The target is a LytTr DNA-binding domain-containing protein from Spirosomataceae.

Target sequence: MTRTKYPESKEILCLQADVNYTIFHLIGGRKMISSSTLKRYVESPNFKSFLQINRGTLVNPNYIRKVISIGNQKHIILNNGQEVLVSRRRLTVLDNLKN

Starting nanobody, numbered sequentially along the chain: QVQLVESGGGLVQAGGSLRLSCAASGFTISLVATRWYRQAPGKEREWVAAIIASGGRTYYADSVKGRFTISRDNAKNTVYLQMNSLKPEDTAVYYCNVDKKKSRRLLPQYWGQGTQVTVSA

Structure prediction before any mutation:
């Protein structure tokens, strides 16, 4: 994928680890699969604005529809209805979100 | 082997109702999140509704909230989209799509052929 132009960040809802691959969840229900692990993108300057809300998920904050509590855990709901758990040790990444 | 088949579309007058079905084969639909999308001619595909595997929570785009209901029948391995109070702007091809948990074989590339919904004024 390094030779392919990356989708613009405005097209990316989140990146999700899947074993040894990373899934790019795009608007319109499109998905791209990268052979790189999520760590490569977490460390990339191109994704510095994205929030890592759990070990396997890097989220574009512009697509967070809301944050909800289910039991004693927090979940992020993305604009495509995707529900993603926020790990307990990463709750502070939510502190800068605007309601 | 893995298939999603949408059905239930048709022509309906504004204010009417339709129920769309998304029948799954080759996997258990209750184990994955299912989403409905729609695409009108000349427009980008847009998300409509989702039902989450865990707990069956449902989410809706603002444009359909209160009019559309997504549900799941696990015995029939089928997800439904009940569409009420239909408007001409709901006219589109409707697609269901799944996110398979923990399996790359069922990545979000599994789309059906879609089912046409046409709402006349």
């Amino acid at each position: 994928m390094t030779r392919t132009k990356y989708p613009e960040s405005k097209e990316i809802l989140c990146l999700q680890a899947d074993v040894n691959y990373t899934i790019f969840h795009l608007i319109g229900g499109r998905k791209m699969i990268s052979s790189s692990t999520l760590k490569r993108y977490v460390e990339s300057p191109n994704f510095k604005s994205f929030l890592q809300i759990n070990r396997g998920t890097l989220v574009n904050p512009n697509y967070i529809r809301k944050v909800i509590s289910i039991g004693n855990q927090k979940h992020i709901i993305l604009n495509n209805g995707q529900e993603v758990l926020v790990s307990r040790r990463r709750l502070t990444v939510l502190d800068n979100l605007k309601n | 082997q893995v298939q999603l088949v949408e059905s239930g579309g048709g022509l309906v007058q504004a204010g009417g109702s339709l129920r769309l079905s998304c029948a799954a084969s080759g996997f258990t639909i209750s184990l994955v999140a299912t989403r409905w999308y729609r695409q009108a001619p000349g427009k980008e595909r847009e998300w409509v509704a989702a039902i989450i595997a865990s707990g069956g929570r449902t989410y809706y785009a603002d444009s359909v909230k209160g009019r559309f209901t997504i549900s799941r029948d696990n015995a029939k391995n089928t997800v439904y989209l009940q569409m009420n109070s239909l408007k001409p702007e709901d006219t589109a091809v409707y697609y269901c799509n799944v996110d398979k948990k923990k399996s790359r074989r069922l990545l979000p590339q599994y789309w059906g052929q879609g089912t046409q919904v046409t709402v006349s004024a």

All structures were modelled, and all binding effects were predicted from them rather than measured.

The first candidate carried Lys100Leu, at a binder CDR3 position that made no steady contact with the target. The predicted effect on affinity was beneficial, and this design became the parent. Leu100 made no steady contact either, while binder Tyr59 traded target Gly81 for Lys66 as a packing partner. The contacts did not clearly explain the gain.

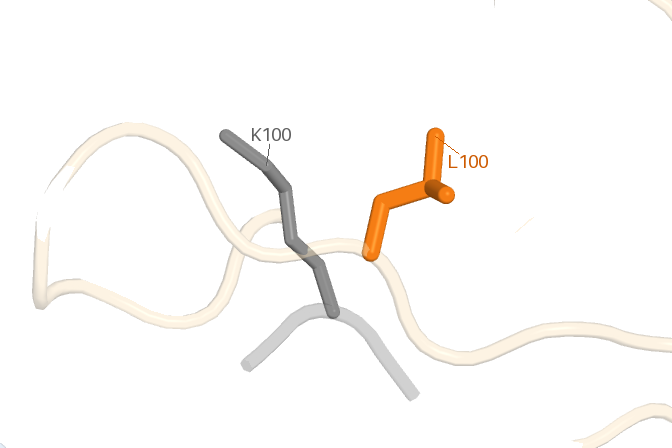
Lys100Leu, with the old side chain gray and the new one orange; target residues, blue in close-ups, are too distant to appear here. These views use one predicted model apiece and draw its polar contacts as dashes; the description keeps to bonds found in a majority of the models.

Leu107Pro altered another CDR3 residue without a steady target partner. Basically, it pushed predicted binding sharply downward, and it was dropped. The candidate could not be placed reliably on the target. Proline restricts the backbone and may have disfavored a loop shape this parent needed.

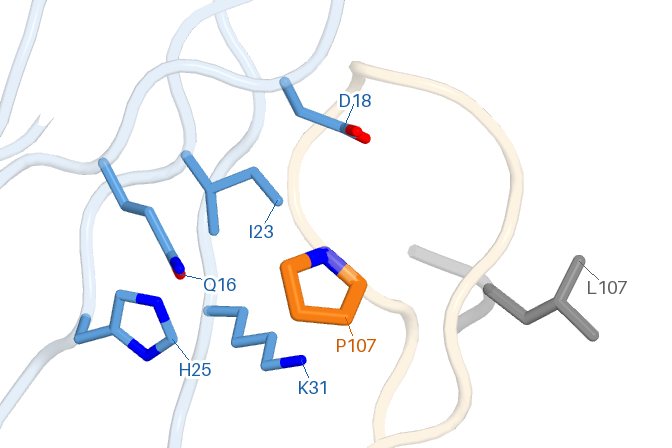
Leu107Pro laid onto the parent's pose, near target Asp18, Ile23, His25 and Lys31.

Gln109Ser shortened a CDR3 side chain that rested against target Lys31. The change seemed to help modelled binding greatly and was carried forward. Ser109 hydrogen-bonded to that lysine, and binder Tyr59 gained packing against target Gly81 and Glu83. A small hydroxyl-bearing residue may have let the binder settle more snugly.

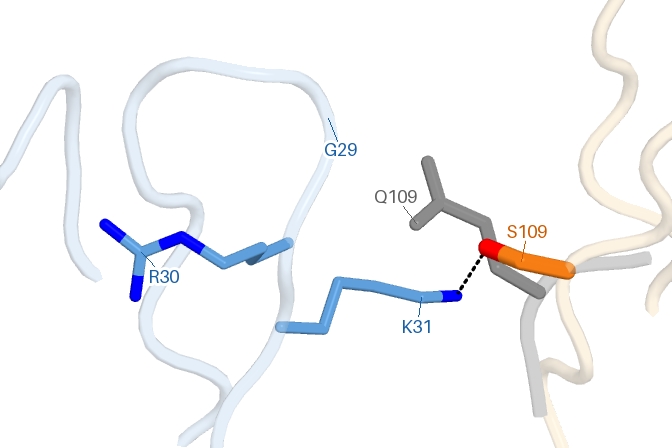
Gln109Ser beside target Gly29, Arg30 and Lys31.

Asp99Thr/Pro108Phe replaced two CDR3 residues near target Lys31: the aspartate formed a salt bridge with it, and the proline grazed it. The expected effect on affinity was strongly detrimental, so the parent stayed. No dependable pose emerged. Losing the negative charge was a plausible cause, although the bulky phenylalanine could also have contributed.

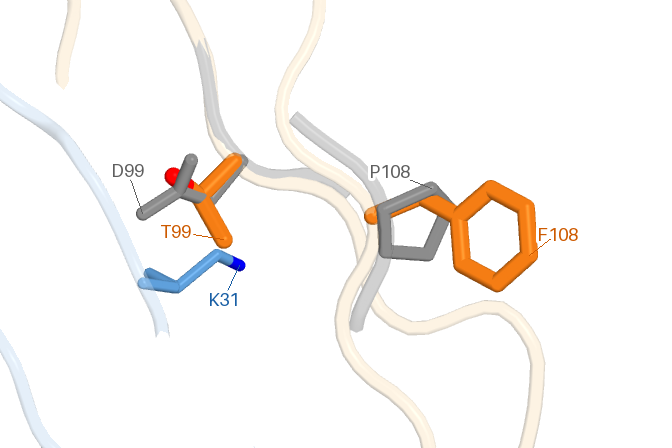
Asp99Thr/Pro108Phe laid onto the parent's pose, with target Lys31.

Asp99Glu/Leu107Tyr lengthened the same acid and replaced a leucine whose backbone now hydrogen-bonded to target Lys31. In short, the pair drove computed binding far down and was discarded. The model found no convincing complex. Keeping the charge was not enough here, perhaps because the salt bridge needed aspartate's shorter reach, or because tyrosine fitted poorly.

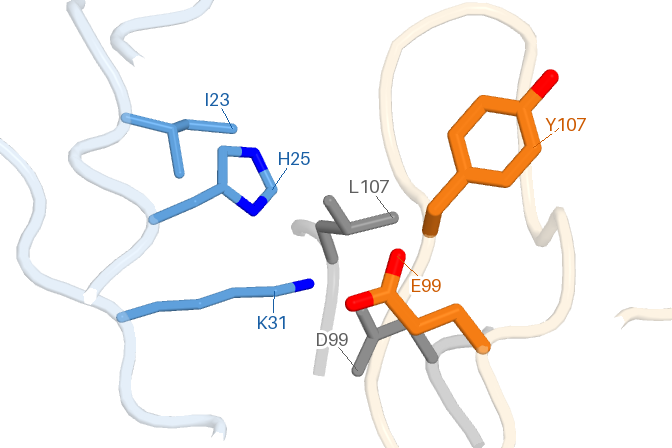
Asp99Glu/Leu107Tyr with target Ile23, His25 and Lys31.

In CDR2, Arg57Asn removed an arginine that lay against target Ile70 and formed a salt bridge with Glu83. This appeared to hurt predicted binding badly, and the parent was retained. The candidate's placement was uncertain. Asparagine, short and neutral, probably could supply neither interaction.

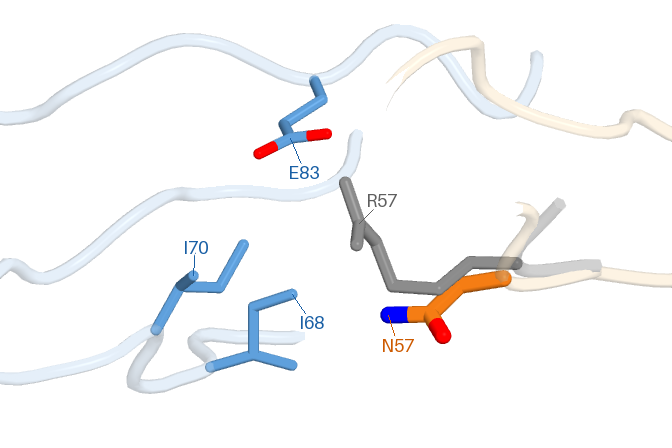
Arg57Asn with target Ile68, Ile70 and Glu83.

Next came Tyr59Val/Pro108Trp. The CDR2 tyrosine touched target Lys66, Ile77, Gly81 and Glu83, hydrogen-bonding to the last, while the proline brushed Lys31. The effect on predicted affinity was severely detrimental, and neither change was kept. Val59 reached only target Ile77 and Trp108 found no steady partner, though binder Arg57 picked up target Ile68. The tyrosine's lost contacts likely mattered, but tryptophan's share could not be separated.

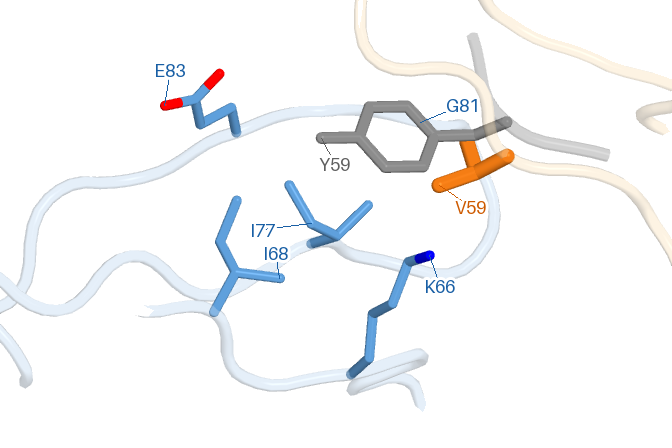
Tyr59Val with target Lys66, Ile77, Gly81 and Glu83.

Tyr59Ser changed that widely connected tyrosine alone. Basically, it moved expected binding downward, leaving the parent in place. Serine only skimmed target Arg65, Ile77 and Gly81, which suggested that a hydroxyl was of little use without the ring to carry it toward Glu83.

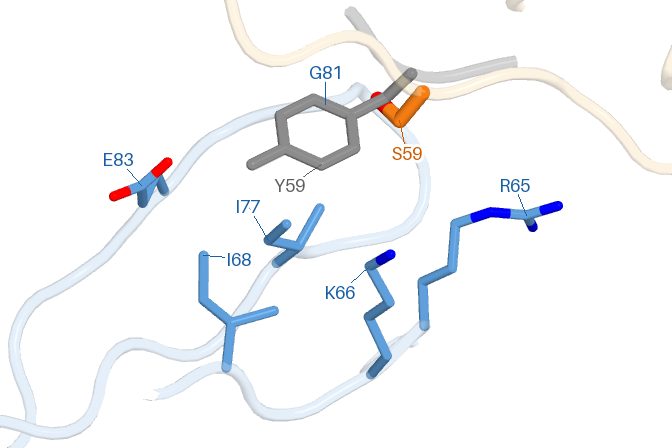
Tyr59Ser with target Arg65, Ile77, Gly81 and Glu83.

Ile52Lys put a positive charge where a CDR2 isoleucine leaned on target Glu83. It seemed to do great harm to modelled binding and was set aside. No trustworthy pose was available to explain why, but a nearby opposite charge was evidently no guarantee of a gain.

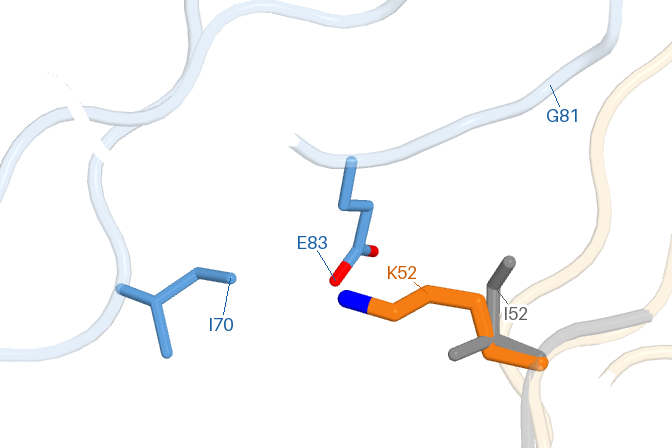
Ile52Lys laid onto the parent's pose, with target Ile70, Gly81 and Glu83.

Arg57Tyr/Leu107Gln replaced the arginine spanning target Ile70 and Glu83, along with the leucine whose backbone bonded to Lys31. The computed effect on affinity was highly detrimental, and the parent stood. Gln107 preserved the backbone bond, but Tyr57 lay against target Ile68 with no salt bridge. Binder Tyr59 also lost target Gly81 and Glu83 while gaining Arg65, so disruption around position 57 was the likelier cause.

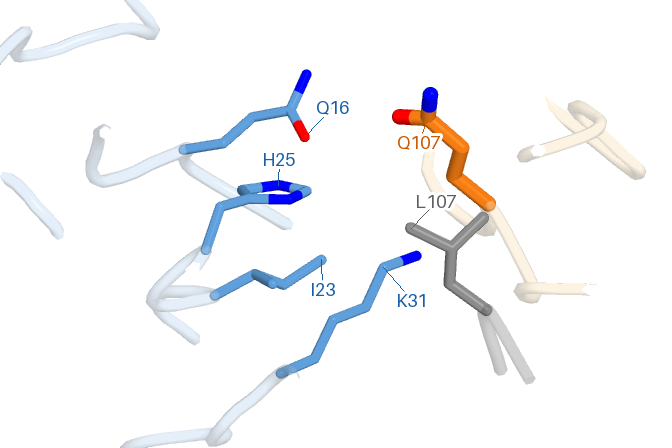
Leu107Gln with target Gln16, Ile23, His25 and Lys31.

Tyr59Thr placed a small, branched alcohol where the ring had covered target Lys66, Ile77, Gly81 and Glu83. Put simply, it lowered predicted binding and was not kept. Threonine held only Ile77, and a new salt bridge from binder Lys101 to target Asp18 apparently did not compensate. Like valine and serine, it seemed too short for this surface.

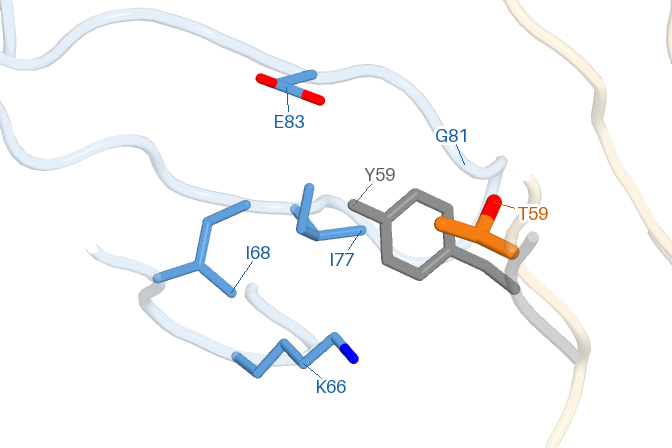
Tyr59Thr with target Lys66, Ile77, Gly81 and Glu83.

Ile52Arg/Arg105Ser exchanged the isoleucine against target Glu83 and a CDR3 arginine that just reached target Asp18. The pair appeared to hurt computed binding and was dropped. Arg52 kept the packing and added a salt bridge to Glu83, while Ser105 lightly touched target Asp18, Val19 and Tyr21. Binder Tyr59, however, stopped packing against Glu83. The long arginine may have crowded that site, or removing binder Arg105 may have been costly.

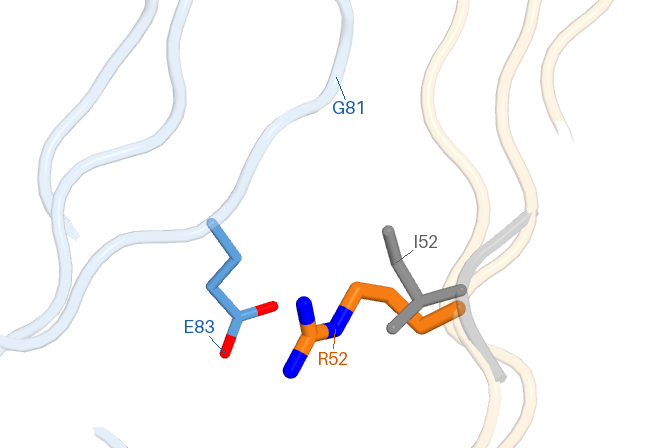
Ile52Arg with target Gly81 and Glu83.

Leu107Pro was then tried on the current parent, in which the leucine's backbone hydrogen-bonded to target Lys31. Essentially no effect on affinity was expected, and the parent remained. Proline lost that bond but nestled against target Ile23 and Ile33, plausibly an even trade. The two parents given this change differed only by Gln109Ser, so tolerance of proline apparently depended on the surrounding loop.

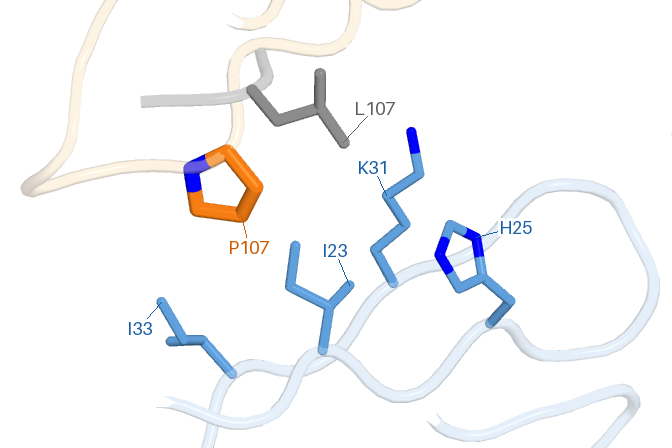
Leu107Pro with target Ile23, His25, Lys31 and Ile33.

Ala50Ser/Ile52Gln made two CDR2 positions polar. The alanine had grazed target Asn80 and Gly81, and the isoleucine had rested on Glu83. Basically, the pair pushed predicted binding upward and gave the new parent. Ser50 hydrogen-bonded to the target backbone at Asn80, and Gln52 did so at Gly81 while still lying against Glu83. Neutral polar groups seemed to suit this accessible backbone, though neither change was tested alone.

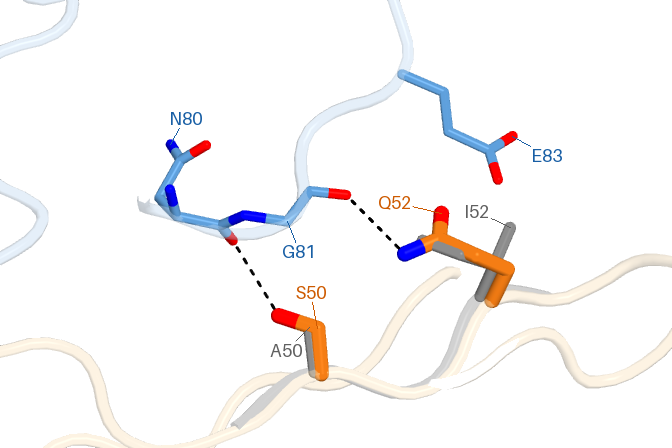
Ala50Ser/Ile52Gln with target Asn80, Gly81 and Glu83.

Arg57Lys/Arg105Met replaced two binder arginines, the first engaging target Ile70 and Glu83 and the second now touching Val19. This seemed to hurt modelled binding severely, and both changes were discarded. Lys57 merely brushed target Ile68 and Ile70, and Met105 scarcely reached Asp18. Target Glu83 lost its salt bridge and its contacts with binder Gln52 and Tyr59. Arginine's broad charged tip may have organized this cluster in a way lysine could not, although methionine's role remained unresolved.

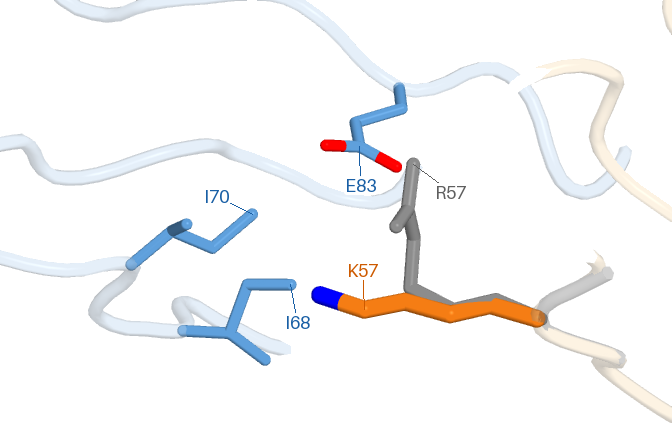
Arg57Lys with target Ile68, Ile70 and Glu83.

Lys101Arg/Leu107Pro changed a CDR3 lysine with no steady partner and the leucine bonded through its backbone to target Lys31. The predicted effect on affinity was negligible, so the parent was kept. Arg101 packed against target Asp18 and formed a salt bridge with it, while Pro107 only skimmed Lys31 and Ile33. Binder Arg104 and Pro108 gained contact with target Tyr21 and Ile33, respectively. These gains may have been offset by the lost backbone bond and by binder Arg35 approaching the similarly charged target Lys31.

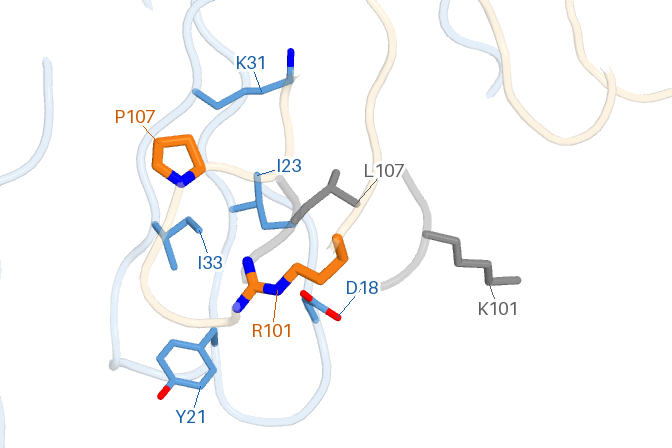
Lys101Arg/Leu107Pro, with the parent laid onto the new pose, near target Asp18, Tyr21, Lys31 and Ile33.

The best design overall was Ala50Ser/Ile52Gln/Lys100Leu/Gln109Ser. It was predicted to bind far better than the starting nanobody, with moderate confidence in its modelled interface.

Final sequence: QVQLVESGGGLVQAGGSLRLSCAASGFTISLVATRWYRQAPGKEREWVASIQASGGRTYYADSVKGRFTISRDNAKNTVYLQMNSLKPEDTAVYYCNVDLKKSRRLLPSYWGQGTQVTVSA

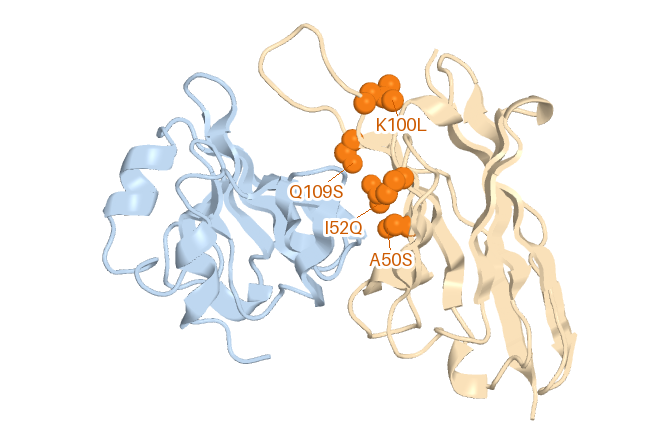
The final complex, with the target pale blue, the binder pale orange and the side chains that differ from the start as orange spheres.

The predictions favored a binder that surrounded target Glu83 with arginine at position 57 for the salt bridge and tyrosine at 59 for broad packing and a hydrogen bond. Beside them, the neutral pair Ser50 and Gln52 bonded to the target backbone at Asn80 and Gly81. At target Lys31, the favored arrangement used binder Asp99 and the backbone of residue 107, with a small serine at 109, although that serine's hydrogen bond was not evident in the final model. Leucine was preferred to lysine at 100 for no visible reason.

The binder's framework, never varied, carried much of the remaining interface. Its Tyr37, Arg45 and Trp111 met the target at Gly28 and Gly29, Trp47 covered target Asn79 to Gly81, and Asp62 paired with target Arg65.

The predictions argued against small residues at binder position 59 and against candidates that replaced Arg57 or Asp99 or put a positive charge at 52, though much of that evidence came from paired changes. Proline at 107 was neutral at best, and extra salt bridges brought no predicted gain when existing contacts were lost alongside them.